# Shaping a minibinder for a SLAP domain-containing protein

How can a small helical protein grip a surface where charged, polar and oily groups lie side by side? Covering nonpolar atoms is usually favorable, but covering a polar group strips away its water, a cost that a new partner must repay. This site on a SLAP domain-containing protein from Alkalihalobacillus poses that problem to a 66-residue minibinder.

Target sequence: MTLKFEEKWERTISEKDRMLFYEIYKQYPIKLHTVAFAPVRVAINHRGSLLATVLVLNGHDCEWKLNDTILHYCERGELVAVHSFSHSSLVVPPRCAMPWTFIYNSNTFQKEPELKHWEIKFL

Starting binder: NEEEIIEAIAKKVKKLEKGEVTEEELFEYVKKNFGFDRELFKHLMKWYKEYGLLGVHMFLMDEFFN

In silico complex, binder last:
Amino acid sequence: MTLKFEEKWERTISEKDRMLFYEIYKQYPIKLHTVAFAPVRVAINHRGSLLATVLVLNGHDCEWKLNDTILHYCERGELVAVHSFSHSSLVVPPRCAMPWTFIYNSNTFQKEPELKHWEIKFL
Amino acid sequence: NEEEIIEAIAKKVKKLEKGEVTEEELFEYVKKNFGFDRELFKHLMKWYKEYGLLGVHMFLMDEFFN
């Protein structure tokens, strides 16, 4: 499995962010034939939305696409927010990792986010 | 589309980081091409200063996909 960036990301990421993604990629256990999400950064914006950036790790031999996919944002193993995502732009090549930001509007919060010990995972 | 807009802005911010454009040149670009006002531009620059280019991507994802 290799770390690849989507072409538009490749053109625009800083060297500092590239190094951050490589360090996360080296530390995160990768499972063949599954999709996982390595946490990178989370923040709350001026509108109160939670923005969670991950590396999407595609261990499959085919493209993985984000379509009607329910993803949980959890903290310390407890559900904080849940949303169904579809974005035609998120197409992760086989055996690749790609950065992506998942956005949870405040109306999806089941409890107040602490922005610590967090993860994105499937239902 | 919104992704092309995000890429275009992120590229200009990368040029700002390298010293190839000034902050005012960046504002005039986003104002002219994408209708930013000073308040929205201040938010963009706050995210850039706090989180770098990754923050710019995060901010713009929320502005254009939400």

Every structure here is predicted, and every effect comes from a computed assessment of the interface rather than a measurement. Each mutant is made from, and compared with, the best design so far, called the reference.

## H57L

Is the binder worse after H57L?

Prediction: No, it binds better. In helix 4, His57 lies against the target's Trp9 and hydrogen-bonds to Thr12. Leucine gives up that bond but touches both residues and Lys8, suggesting that nonpolar packing is worth more here. H57L is carried forward.

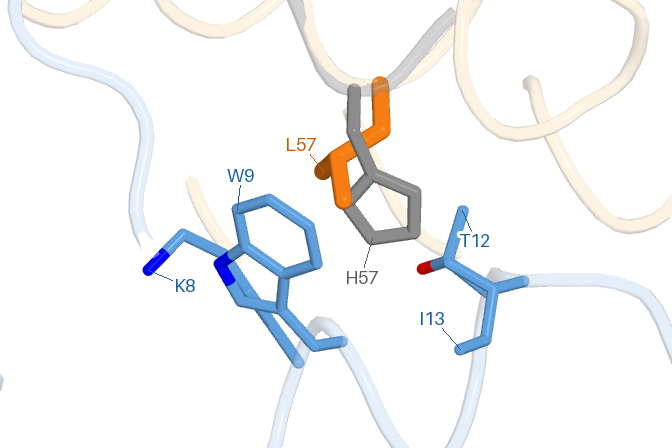
H57L, with the old side chain gray, the new one orange, and target Lys8, Trp9, Thr12 and Ile13 blue. The close-ups each come from a single predicted structure, whose polar contacts are dashed; the discussion ignores those that don't recur across predictions.

## L57K

Does L57K leave affinity intact?

Prediction: No, affinity drops. Leu57 rests on target Lys8, Trp9 and Thr12, whereas the lysine mutant cannot be placed reliably. Partly burying a positive charge near the target's Lys8 may be the cost.

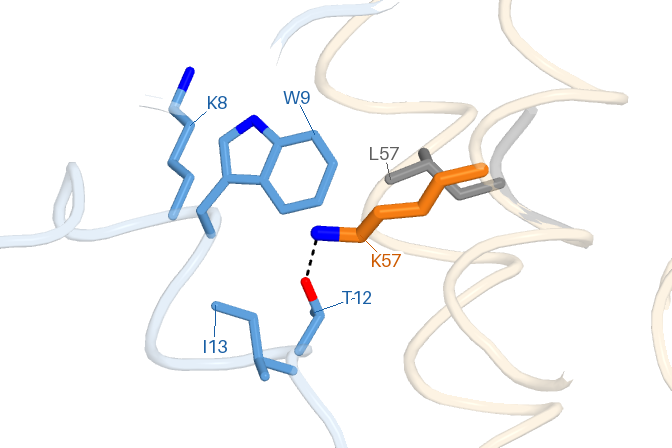
L57K with target Lys8, Trp9, Thr12 and Ile13.

## K14L

Does binding survive K14L unharmed?

Prediction: No, it is severely impaired. Lys14, in helix 1, donates a hydrogen bond to the backbone of target Arg11. A leucine side chain cannot do so, which may explain the loss, although the mutant yields no dependable complex to inspect.

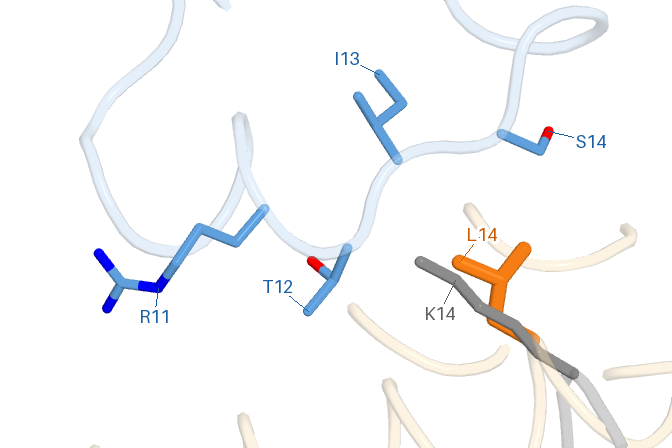
K14L with target Arg11, Thr12, Ile13 and Ser14.

## W47F

Does W47F reduce binding?

Prediction: No, it increases it. Either ring at this helix 3 position covers target Ala43, Asn45 and Leu51. With phenylalanine, binder Met58, Met61 and Asp62 gain contacts with target Arg41, Thr101 and Leu51, respectively, so the smaller ring may let helix 4 settle closer. W47F joins the reference.

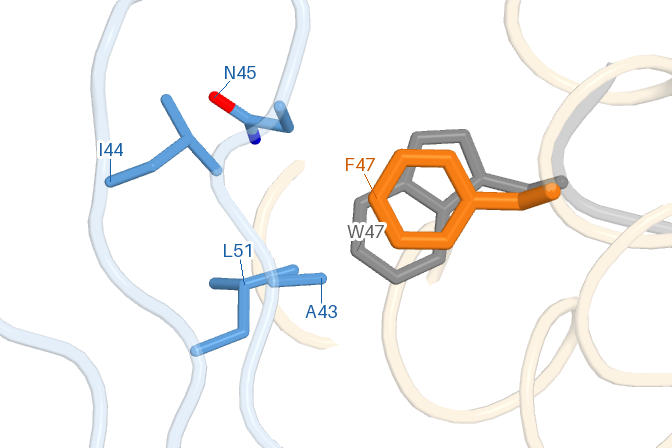
W47F beside target Ala43, Ile44, Asn45 and Leu51.

## L57I

True or false: L57I changes binding very little?

Prediction: False; binding deteriorates sharply. Isoleucine keeps leucine's contacts with target Trp9 and Thr12 and adds Ile13, but binder Leu54 and Met61 lose their packing against target Asp17 and Lys8. Isoleucine branches closer to the backbone, which may suit the helix less well and shift its neighbors.

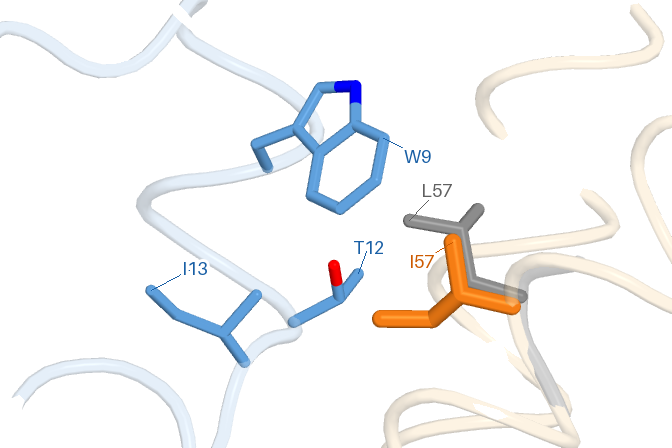
L57I beside target Trp9, Thr12 and Ile13.

## F47Y

Would you expect F47Y to improve, impair or maintain binding?

Prediction: It likely impairs it greatly. Phe47 sits on target Ala43, Asn45 and Leu51, and with tyrosine the binding arrangement becomes uncertain. The added hydroxyl may find neither room nor a hydrogen-bond partner.

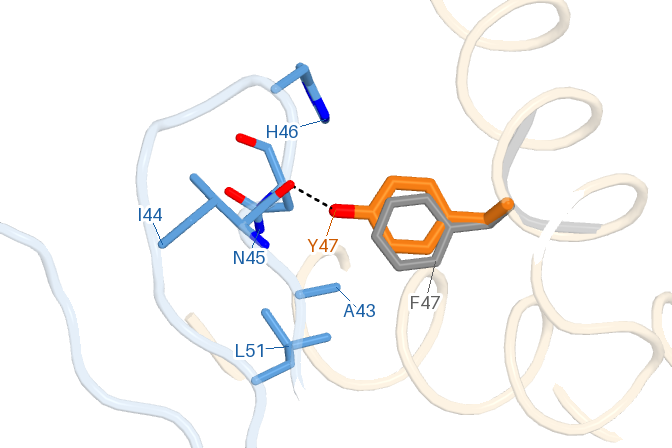
F47Y near target Ala43, Asn45, His46 and Leu51.

## F47Q

Is the F47Q mutant a worse binder than the reference?

Prediction: Yes, far worse. Glutamine replaces the ring over target Ala43, Asn45 and Leu51 with a flexible amide, and no trustworthy complex emerges. Together with tyrosine, this suggests that the patch prefers a nonpolar cover.

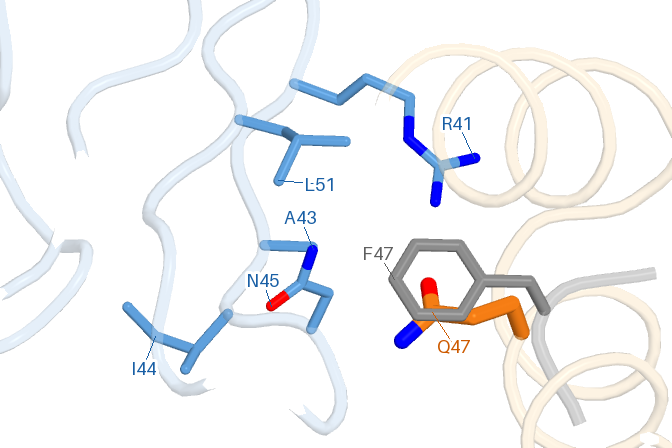
F47Q near target Arg41, Ala43, Asn45 and Leu51.

## K14N

Is affinity intact after K14N?

Prediction: No, it falls steeply. Lysine's bond to the target's Arg11 backbone disappears, and asparagine finds no lasting partner. Binder Leu57 also loses target Thr12, while Met61 loses target Trp100 and Thr101. Asparagine can donate hydrogen bonds, but is probably too short to make this one.

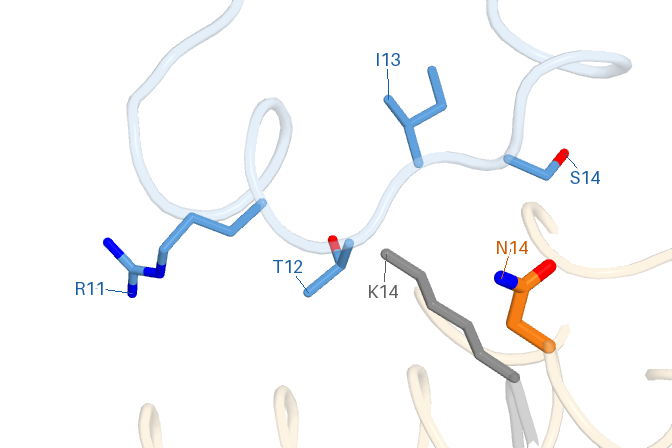
K14N with target Arg11, Thr12, Ile13 and Ser14.

## F59K

Does F59K leave binding intact?

Prediction: No, it impairs it badly. Phe59, in helix 4, leans on target His46, and the mutant has no well-defined placement. A charged, flexible chain is plausibly a poor substitute for ring-to-ring packing.

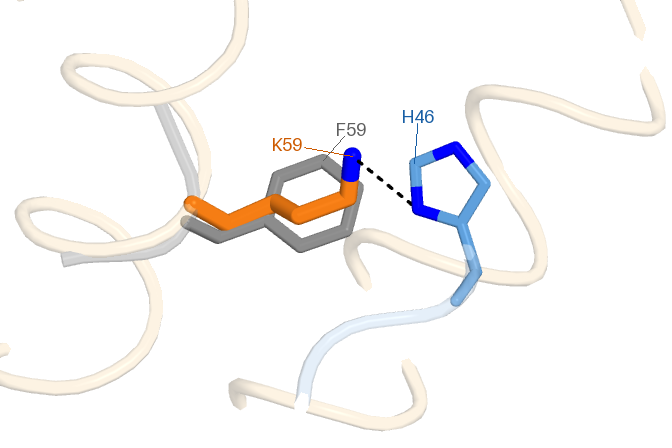
F59K beside target His46.

## L54P

Does L54P reduce binding?

Prediction: Yes, greatly. Leu54, in helix 4, nestles among target Trp9, Asp17, Phe21 and Arg41, and its backbone hydrogen-bonds to Asp17. Proline keeps much of the packing but loses Arg41 and that bond. Its lack of a backbone NH is a likely cause.

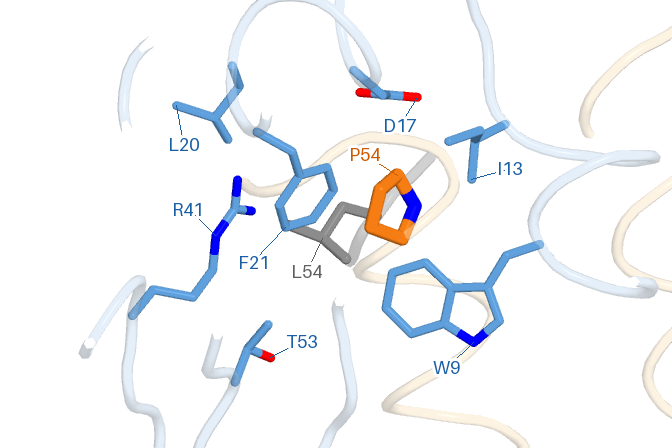
L54P among target Trp9, Ile13, Asp17, Phe21 and Arg41.

## E3D

Is it true that E3D hardly changes binding?

Prediction: No, binding improves. In the reference, Glu3 of helix 1 sits near the like-charged target Glu6. Aspartate remains near it, but also packs against target Lys8 and forms a salt bridge with it. The shorter chain seems to position the charge better. E3D is kept.

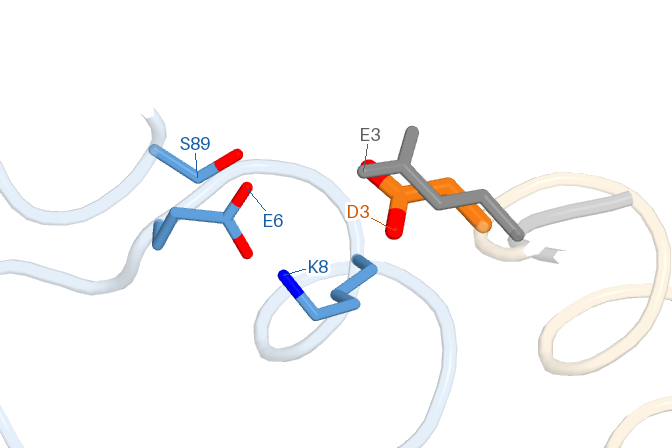
E3D with target Glu6, Lys8 and Ser89.

## N66G

Will N66G improve, impair or maintain binding?

Prediction: It likely maintains it. The binder's terminal Asn66 hydrogen-bonds to target Asn105, while glycine only grazes Ile103 and Asn105. A bond at a mobile chain end may be worth little. The reference retains asparagine.

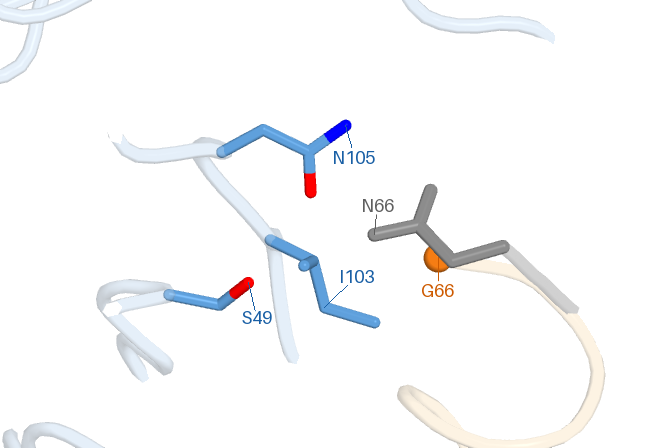
N66G with target Ser49, Ile103 and Asn105.

## F65L

Does F65L make a worse binder?

Prediction: No, a better one. Both side chains, at the end of helix 4, touch target Lys8, and binder Asn66 now also rests on target Ile103. Leucine may ease the fit of the terminus, though the contacts explain little. F65L enters the reference.

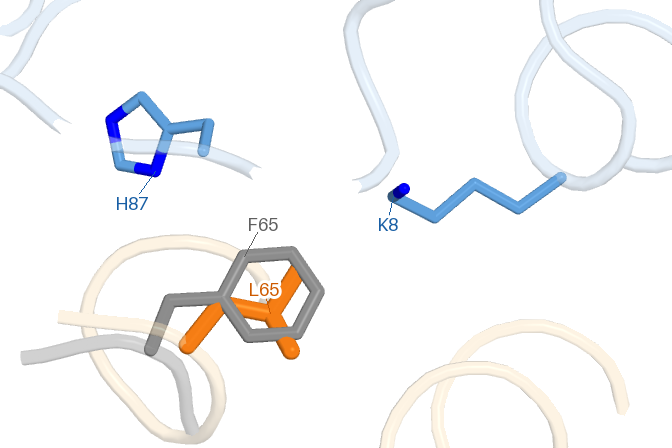
F65L near target Lys8 and His87.

## D62S

Does D62S preserve affinity?

Prediction: Yes, it is essentially intact. In helix 4, serine keeps aspartate's hydrogen bond to target Asn45 and its packing against Leu51 and Ile103, but loses the salt bridge to Arg47. That bridge may barely repay the cost of taking its charges out of water. The reference retains Asp62.

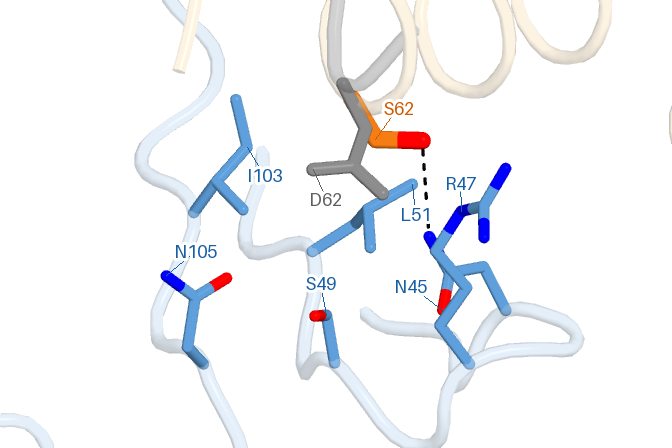
D62S among target Asn45, Arg47, Leu51 and Ile103.

## A10R

Is binding untouched by A10R?

Prediction: No, it suffers heavily. Ala10 in helix 1 sets its methyl group against target Thr12. The arginine mutant cannot be positioned with confidence, perhaps because so large a side chain has no room there.

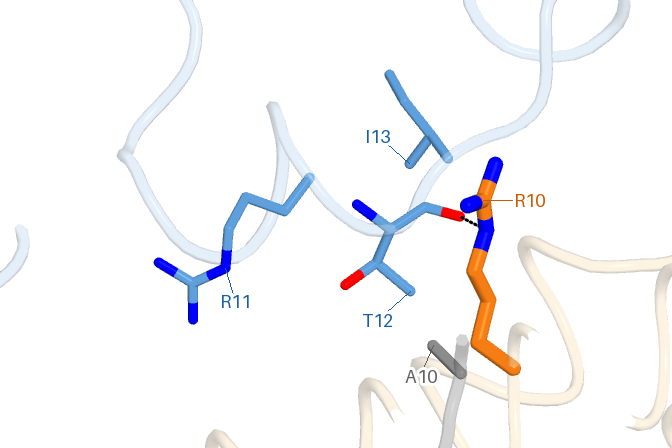
A10R beside target Arg11, Thr12 and Ile13.

## E7K

Does E7K weaken binding?

Prediction: No, binding holds about level. The binder's Glu7, in helix 1, forms a salt bridge with target Arg11. Lysine pairs instead with the target's own Glu7 and still touches Lys8 and Arg11, so one bridge apparently replaces another. The substitution is not kept.

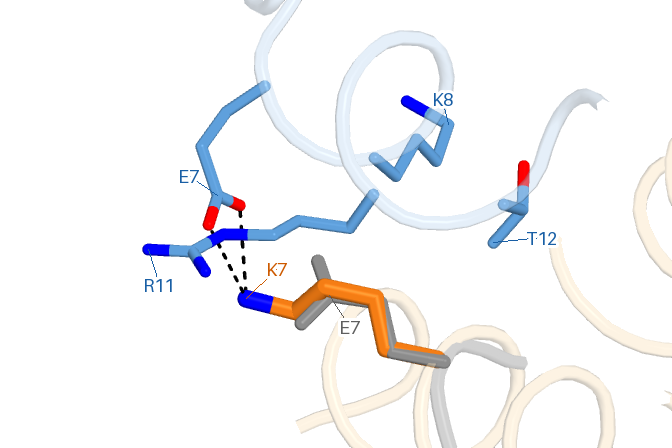
E7K with target Glu7, Lys8, Arg11 and Thr12.

## A10P

True or false: A10P makes little difference to binding?

Prediction: False; binding becomes far weaker. Proline touches target Thr12 as alanine does, yet binder Lys14 loses its bond to target Arg11, and binder Glu7 leaves target Lys8. Proline probably distorts helix 1 and displaces these neighbors.

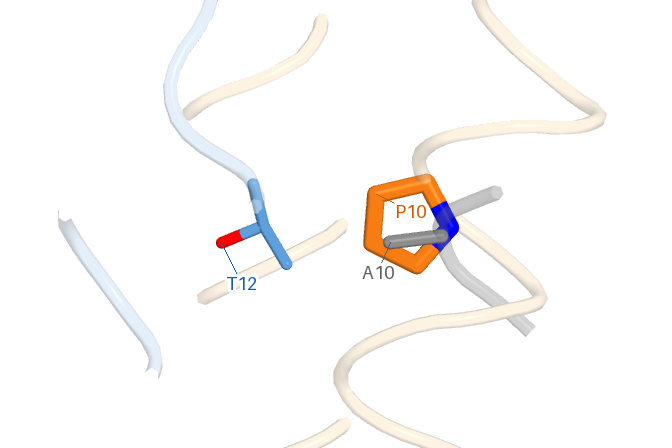
A10P beside target Thr12.

## K14Y

What is your estimate: does K14Y improve, impair or maintain binding?

Prediction: It likely impairs it severely. Lys14 bonds to the target's Arg11 backbone and lies against Thr12, whereas tyrosine makes no persistent contact. Its rigid ring presumably cannot aim a donor where flexible lysine can. Lysine stays.

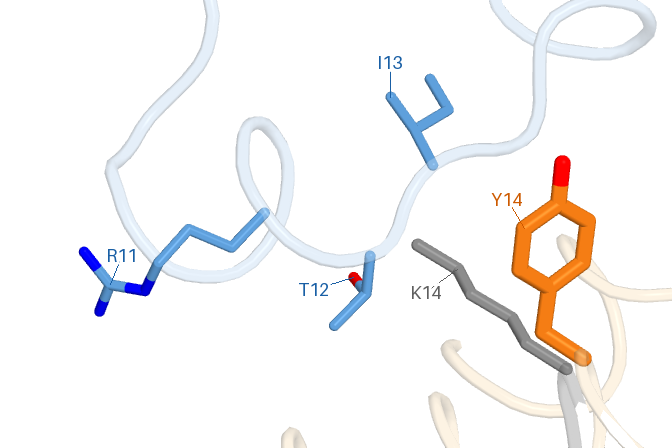
K14Y with target Arg11, Thr12 and Ile13.

## The resulting design

The best design carries E3D, W47F, H57L and F65L. Its interface is modelled with confidence, and it is predicted to bind far better than the starting binder.

Final sequence: NEDEIIEAIAKKVKKLEKGEVTEEELFEYVKKNFGFDRELFKHLMKFYKEYGLLGVLMFLMDEFLN

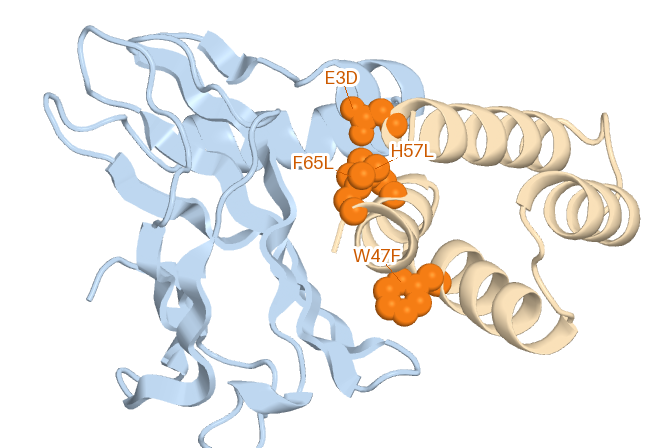
The whole final complex, with the target pale blue, the binder pale orange and side chains that differ from the start as orange spheres.

## What this target wants

The predictions favor a nonpolar center with closely matched shapes: binder Phe47 over target Ala43, Asn45 and Leu51, binder Leu54 and Leu57 around target Trp9, and binder Phe59 against target His46. Position 54 also appears to need a backbone NH for target Asp17, and position 65 does better with leucine than phenylalanine.

Along helix 1, they favor a small alanine at position 10, a lysine at 14 that reaches the target's backbone, and an aspartate at 3 that pairs with target Lys8. Positions 7, 62 and 66 look more forgiving, although each is probed with only one substitution.

The predictions argue against proline at 10 or 54, arginine at 10, lysine at 57 or 59, isoleucine at 57, and a hydroxyl or amide at 47. At these positions, they favor side chains that fit the target's surface and leave the helices undisturbed.